# Shaping a minibinder against L-fucose mutarotase

A tryptophan stood apart at this site on L-fucose mutarotase, reaching in from a loop beside an otherwise helical patch of leucines, arginines and a phenylalanine. A helical minibinder of 90 residues faced that patch. All structures and outcomes here were computed, and none was checked by experiment.

Target sequence: MTRRLVLALDLVSDAALIADYENLHRPGGVWPEVLDHIRASGVVEMQIWRVDDRMVMVAEVTDDYPRPTPAAQDEAVSRWETLMWRFQKALPAAQAGEKWRPMQPIFDLSQHEPLAGGME

Starting binder sequence: MKKEKLAKLRERAIEAAEAQIEFYREELGEKSVFAQFAKEDREALKEGDDEEIKEAAKFVNAMAYLSDDFAKGHAKLIKKFEDAVKEFKK

A model of the two together, with the target as the first chain:
Amino acid sequence: MTRRLVLALDLVSDAALIADYENLHRPGGVWPEVLDHIRASGVVEMQIWRVDDRMVMVAEVTDDYPRPTPAAQDEAVSRWETLMWRFQKALPAAQAGEKWRPMQPIFDLSQHEPLAGGME
Amino acid sequence: MKKEKLAKLRERAIEAAEAQIEFYREELGEKSVFAQFAKEDREALKEGDDEEIKEAAKFVNAMAYLSDDFAKGHAKLIKKFEDAVKEFKK
């Protein structure tokens, strides 16, 4: 069983930096150790979406997420996260060092049932 | 003492940043954002306080692994830098 996480993070508002950020996330761009770390932590699916300088990450994770990950990944993950800060911009209300911030669900259509039986 | 280890880390990080500036300038041109990042790190290493030096060294270290061609072409420089990082963390 999986659950959905939705998170937000901004980018530095510079077209060249945004283009390079997206290029770093194309197939073959993200370091294998980082991809292994993401999967080992319990992430089943992950997408990052952008409009202007705003990003949204949508992930499906296992119920026990976050899982402990092999220590061998720590250096590569730390380096990747450090490098990404060159492109990323913390949200205005973020605490020091906070990157991706969880978003709160505010509406779910499936919780609003259609009228039963219809009106004829 | 931590000050001697920080001075060595700074020295190795400056060497690495200078190599990054030249590499990315040649690879991607004068306006390369990666060359600009390395220039900013070099400035922070040269002019910054102890905390700014530590932070810039982290960025230079991370950048050293962005390009496989850079890492292969500068293996000795990266090794010396990594040794200084390890000594600083002891």

The binder met the target mainly through helices 2 and 3, with a glutamate contributed by helix 4. Each candidate was made from the incumbent, the best design up to that point, and compared with it.

## Helix 3

The first candidate was F59Y+N61D. Binder F59 had rested against target T82 and R86, and N61 had hydrogen-bonded to target R79. Predicted affinity increased, and this became the incumbent. Y59 kept the same neighbours, while D61 formed a salt bridge with R79. Pairing the arginine with a full negative charge was a plausible source of the gain, though the swaps were not tested separately.

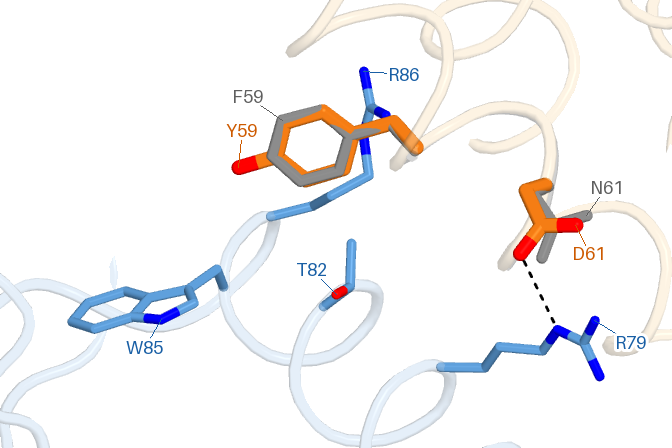
F59Y+N61D beside target R79, T82, W85 and R86, with old side chains in gray, new ones in orange and target residues in blue. The close-ups each come from a single predicted structure, whose polar contacts are dashed; a bond that most other predictions lack is treated as absent in the text.

K54I replaced a helix 3 lysine that had no lasting contact with the target. The swap was predicted to be tolerated, with essentially no change, and was not kept. The isoleucine also stayed clear of the target, which probably explained the indifference.

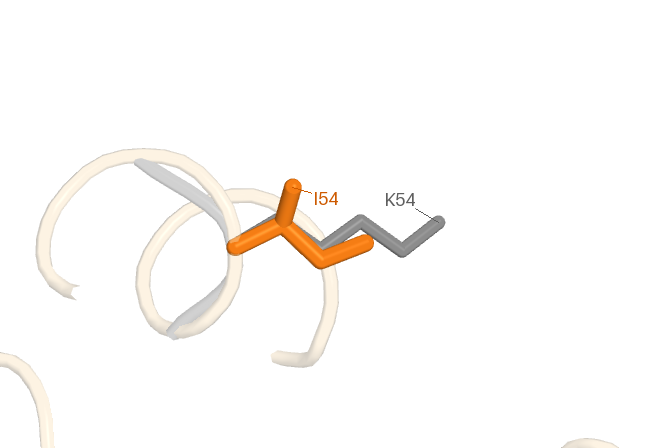
K54I, with no target residue near enough to be drawn.

## Across the binding face

In V33M+D41E+D61Y+Y65M, binder V33 had touched target L17, D41 and D61 had paired with target R86 and R79 respectively, and Y65 had lain against target W31 and R79. The combination was predicted to be severely damaging, and the incumbent stayed. No reliable binding arrangement emerged. Losing the charge at 61 and the ring at 65 may have undermined the region around R79, but no single swap could be blamed.

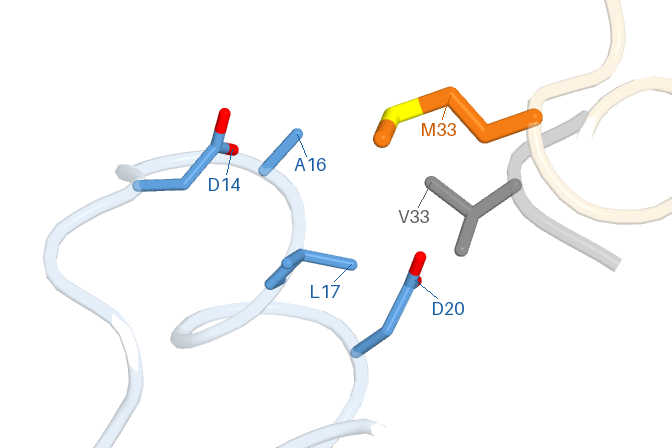
V33M near target A16, L17 and D20, with the variant overlaid on the earlier design's pose.

Next came F37W+E40M+D61E+E82D. Binder F37 had nestled among target L17, R86 and F87, E40 had grazed R86, and D61 and E82 had both formed salt bridges with target R79. This candidate came out behind in the prediction and was dropped. W37 lost F87, M40 remained marginal, and the shorter D82 no longer held R79. E61 kept its bridge but approached the similarly charged target E75. Side-chain length and shape seemed to matter even where the chemistry was conserved.

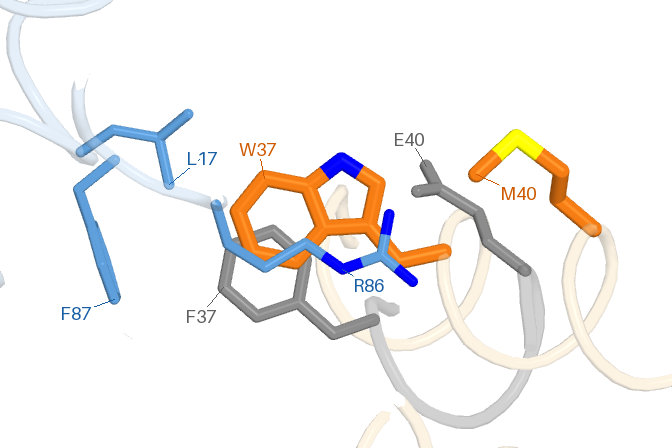
F37W+E40M with target L17, R86 and F87.

Y65W enlarged the binder ring that lay against target W31 and R79. The modelled interaction was about as strong as before, so the tyrosine stayed. Tryptophan met the same residues, suggesting that either broad aromatic face could cover them.

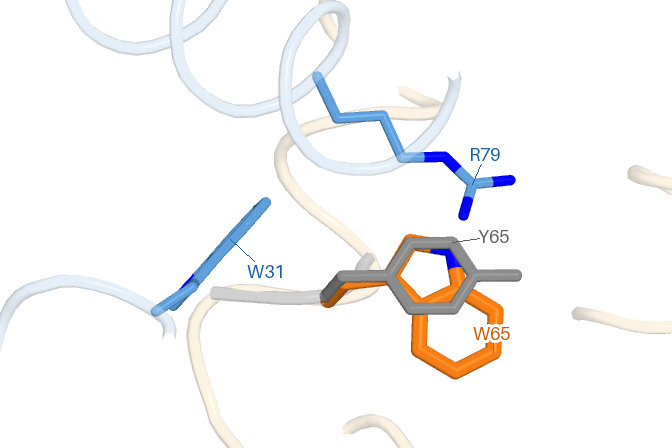
Y65W next to target W31 and R79.

## The edge near target D20

V33N put an amide in place of a helix 2 valine that touched target L17. It outperformed the incumbent in silico and replaced it. N33 still lay against L17 and added a hydrogen bond to target D20. Elsewhere, binder Y59 picked up target W85, while L66 eased away from target L83. Asparagine probably suited this mixed edge because it could donate to the carboxylate with little added bulk.

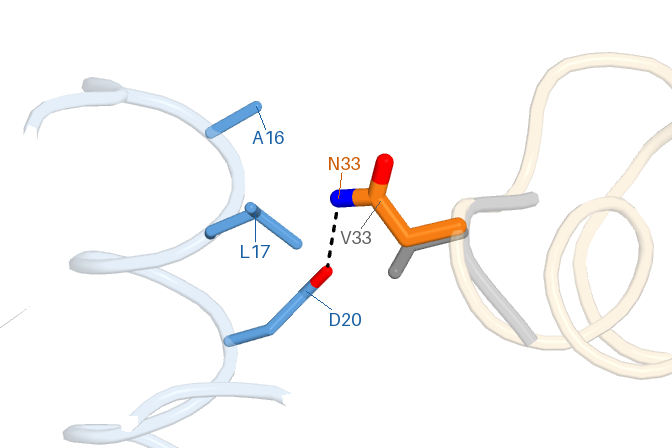
V33N beside target A16, L17 and D20.

N33E+M63E altered that asparagine, with its L17 contact and D20 bond, along with a binder methionine that only brushed target L83 and R86. Predicted affinity decreased sharply, and the pair was discarded. E33 touched target A16 and L17, but lost the D20 bond and sat near the acidic target D14. E63 pressed against the hydrophobic L83, and binder D61 fitted less closely against target R79. Either new charge could have been costly.

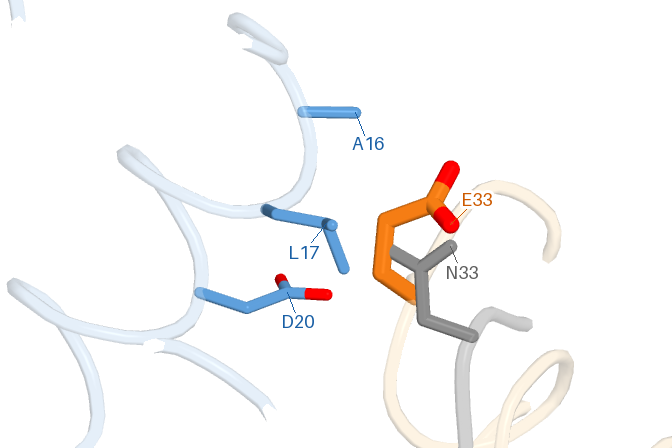
N33E with target A16, L17 and D20.

## The hydrophobic centre

F34M+A62E+Y65R+L66F changed much of the binder's central face. F34 had contacted target D20, L24 and F87, and A62 had tucked against target R79, T82 and L83. Y65 had covered target W31 and R79, while L66 skimmed L24, W31 and L83. The candidate fell far behind in the prediction and was rejected. Its placement was too uncertain to read contacts from, but crowding at 62 and a positive charge near R79 were possible causes.

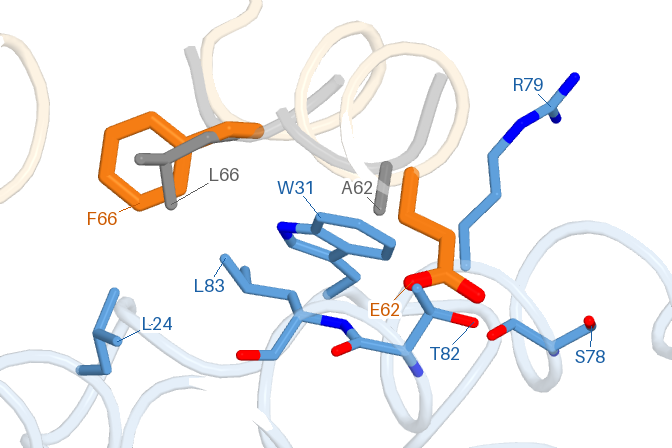
A62E and L66F among target L24, W31, R79, T82 and L83, with the variant superimposed on the earlier pose.

F37P exchanged the binder ring lying among target L17, R86 and F87 for proline. This lone swap was predicted to be highly damaging and was not retained. The model found no dependable docking. Proline removes the aromatic surface and cannot donate a helical backbone hydrogen bond, so lost packing and a distorted helix 2 may both have contributed.

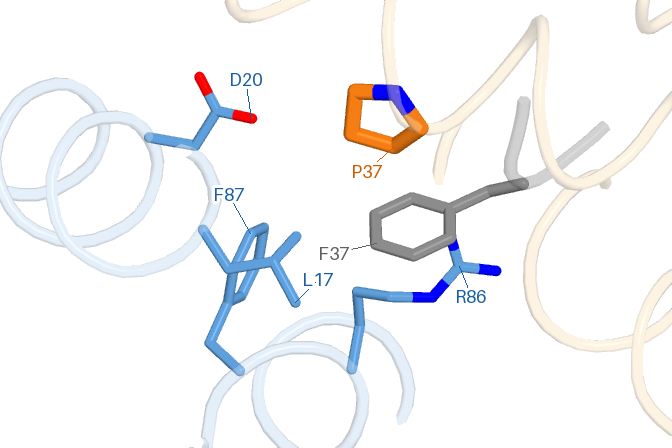
F37P near target L17, D20, R86 and F87.

F34W+K58Y+A62I+M63F added bulk throughout. Binder F34 had sat against target D20, L24 and F87, and A62 against target R79, T82 and L83. K58 had just reached T82, and M63 had brushed L83 and target R86. The modelled interaction got much weaker, leaving the incumbent in place. No trustworthy complex formed, perhaps because the larger side chains together overfilled the space between the proteins.

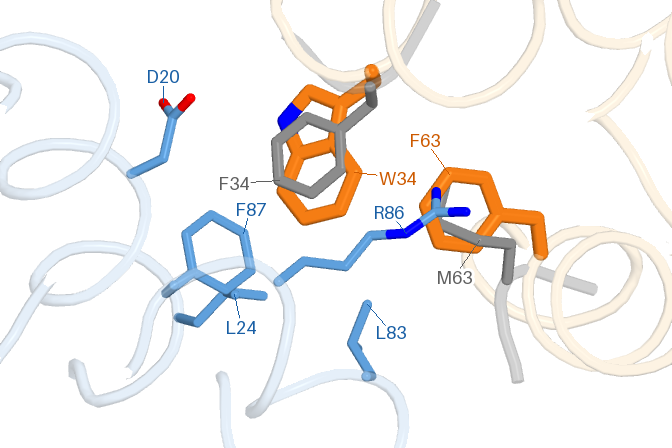
F34W and M63F facing target D20, L24, L83, R86 and F87.

F34Y+F37D+A62Q+E82Q involved both binder phenylalanines that met target F87, the alanine beside target L83, and the glutamate paired with target R79. It underperformed heavily in silico and was set aside. The binder had no well-defined position. Polar groups in the hydrophobic centre and the loss of an acid near R79 were reasonable suspects, though their effects could not be separated.

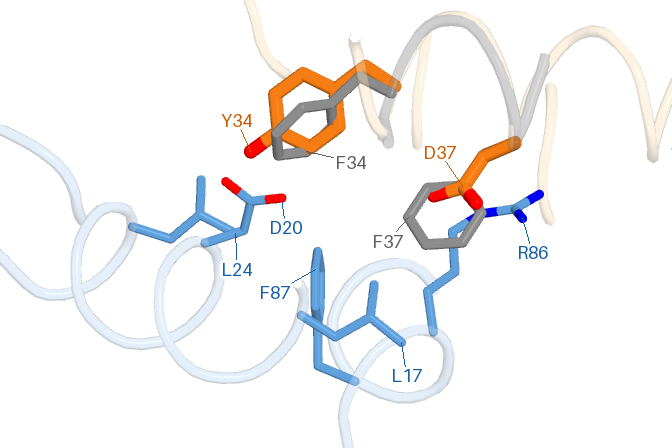
F34Y and F37D by target L17, D20, L24, R86 and F87, with the variant placed on the earlier design's pose.

In N33D+F34V+L66R+E82Q, binder N33 had bonded to target D20, F34 had spanned target D20, L24 and F87, L66 had skimmed the nearby hydrophobic residues, and E82 had paired with target R79. Predicted affinity dropped steeply, and none of the swaps was kept. Again the docking was unresolved. Aspartate at 33 would face another acid, and valine would probably fill little of the space left by the ring.

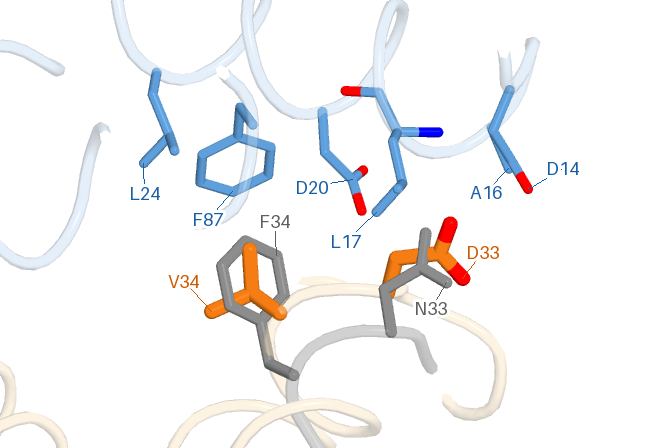
N33D and F34V near target D14, L17, D20, L24 and F87.

## Around target R79 and F87

D61R+L66I reversed the charge of the binder aspartate paired with target R79, and reshaped the leucine that lightly touched target L24, W31 and L83. The candidate came out far behind in the prediction and was not adopted. R61 found a salt bridge with target E75 but lay against the positive R79, while I66 settled on L83. Repulsion from R79 likely outweighed the new pairing, although the isoleucine's share was unknown.

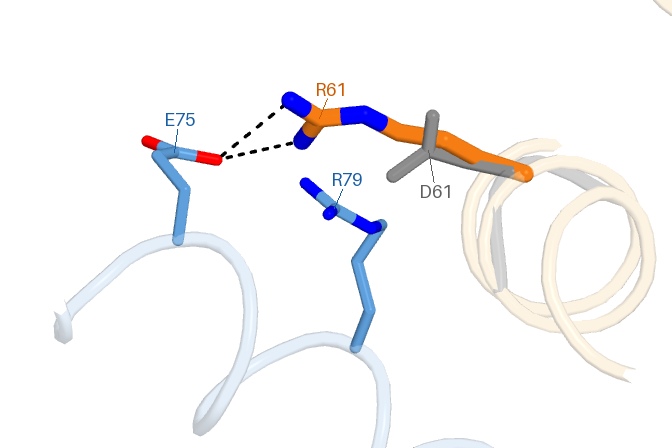
D61R between target E75 and R79.

F34M+K58L replaced the binder ring against target D20, L24 and F87, and a lysine that grazed target T82. The modelled interaction weakened greatly, so the incumbent remained. M34 retained only F87, L58 stayed peripheral, and binder L66 closed onto target L83. The clearest contact loss was at 34, hinting that a flexible chain could not cover the same surface as the ring.

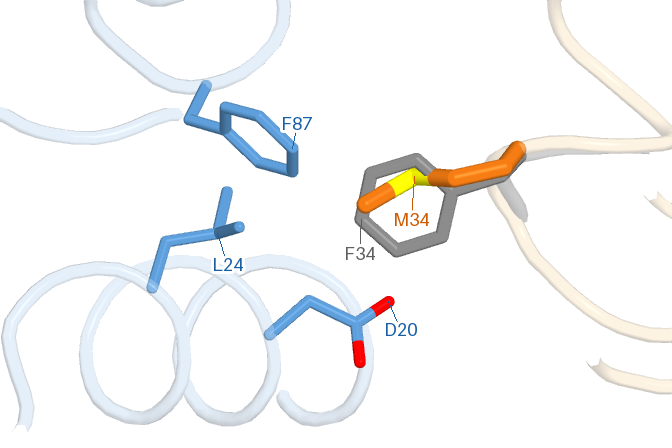
F34M with target D20, L24 and F87.

F34K changed that same phenylalanine alone, again from its seat against target D20, L24 and F87. Predicted affinity decreased, and the swap was dropped. K34 formed a salt bridge with D20 but gave up L24 and F87, and binder N33 lost its own bond to D20. Binder L66 gained contact with target L24 and L83. The charge pair apparently could not repay the lost aromatic packing and hydrogen bond.

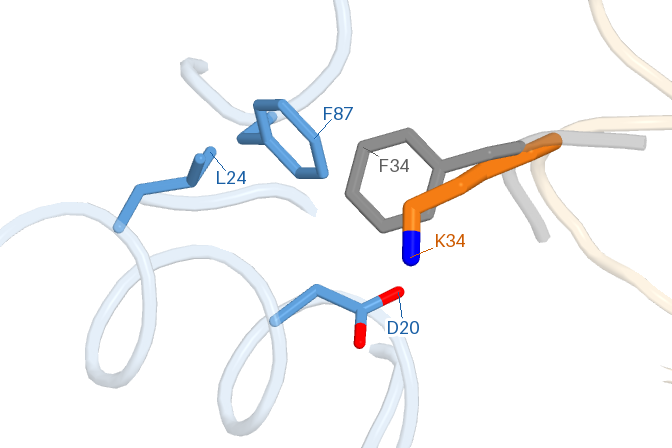
F34K facing target D20, L24 and F87.

F34L+Y59M+Y65F+E82D combined another swap of that ring with changes to binder Y59 (against target T82, W85 and R86), Y65 (against target W31 and R79) and E82 (paired with R79). It was predicted to be strongly damaging and was discarded. L34 made no lasting contact and M59 lost W85. F65 kept its partners, and D82 still bridged to R79, though close to target E75. Binder N33 traded target D20 for D14, and F37 left target F87 while gaining a backbone hydrogen bond to R86. The face seemed to have shifted, possibly because neither 34 nor 37 now held F87.

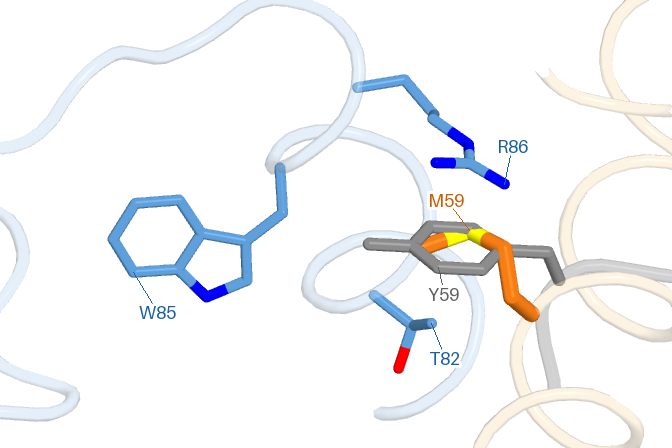
Y59M beside target T82, W85 and R86.

## Target R86 and the periphery

R10K+A16L+E40K+F88Y changed binder residues in helices 1, 2 and 4, none of which held a steady target contact. The set was predicted to be advantageous and became the incumbent. K10, L16 and Y88 remained off the interface, and K40 sat near the similarly charged target R86. Binder N33 gained a hydrogen bond to the backbone of target A16, L66 regained target L83, and Y59 lost target W85. The swapped residues' own contacts did not explain the gain, which may have come from a subtle repositioning of the helices.

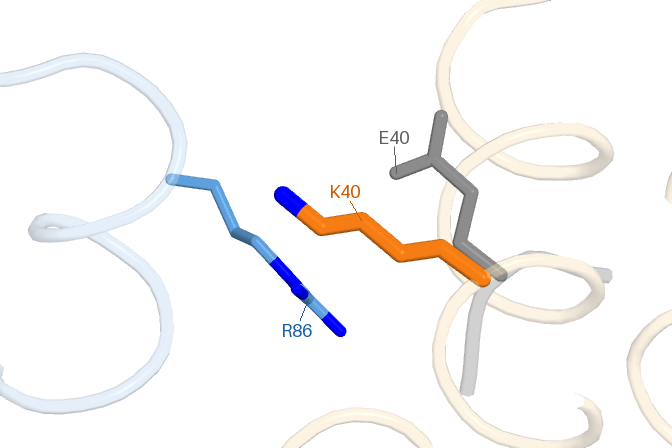
E40K near target R86.

F34R+D41K put positive charges in place of the binder ring against target D20 and F87 and the aspartate paired with target R86. The candidate underperformed by a wide margin in silico and was rejected. No credible binding mode was found. The pair removed aromatic packing and set up likely repulsion from R86, and either could have hurt.

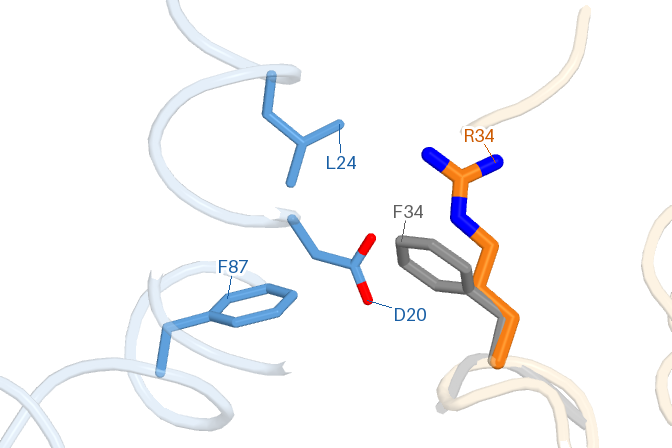
F34R by target D20, L24 and F87, with the variant overlaid on the earlier pose.

Q36K+Y59W changed a binder glutamine with no persistent contact and the tyrosine lying on target T82 and R86. The modelled interaction got weaker, and the incumbent was kept. K36 stayed off the target. W59 added target W85 to its neighbours, but binder N33 lost its bond to the backbone of target A16. The larger ring may have nudged the binder out of its fit, though the swaps were not separated.

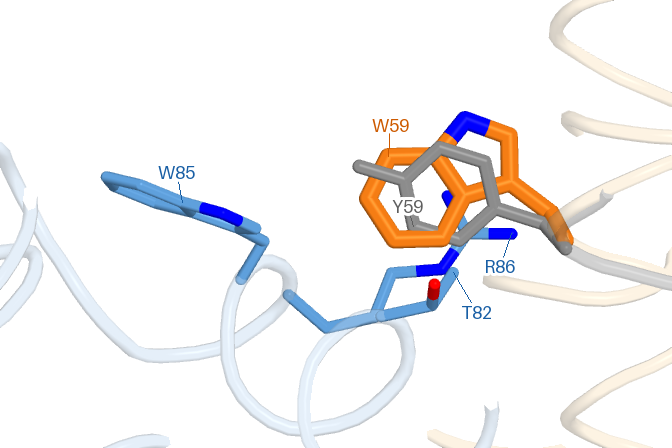
Y59W with target T82, W85 and R86.

## The whole interface

The best design carried R10K+A16L+V33N+E40K+F59Y+N61D+F88Y. It came out far ahead of the starting binder in the prediction, with a confidently modelled interface.

Final binder sequence: MKKEKLAKLKERAIELAEAQIEFYREELGEKSNFAQFAKKDREALKEGDDEEIKEAAKYVDAMAYLSDDFAKGHAKLIKKFEDAVKEYKK

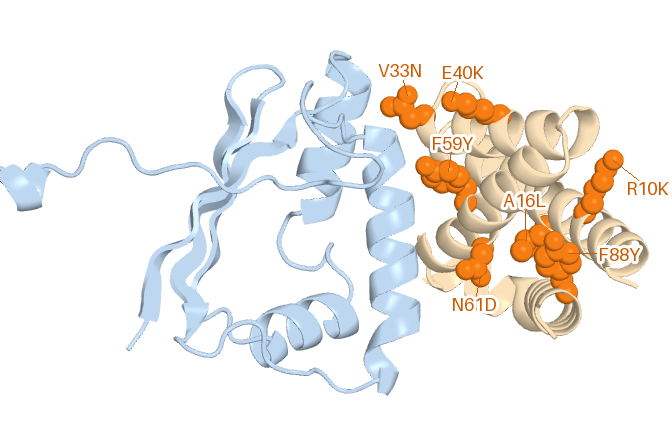
The final complex, with the target in pale blue, the binder in pale orange and side chains that differ from the start as orange spheres.

The predictions favored a hydrophobic centre ringed by matched polar groups. Binder F34 and F37 shared target F87, and every candidate that replaced either did less well. A small A62 sat against target L83, with M63 and L66 alongside. Tyrosine suited binder position 59 over target T82 and R86, while tyrosine or tryptophan served at 65 against target W31 and R79.

Around that centre, the predictions favored acids facing the target's arginines: binder D61 and E82 for R79, and D41 for R86. At binder position 33 they favored a neutral asparagine that could donate hydrogen bonds to target D20 and the A16 backbone. They argued against proline at 37 and against trading the ring at 34 for a salt bridge. With less certainty, since these swaps came in groups, they also disfavored acids at 33, positive charges at 41 or 61, and bulk at 62.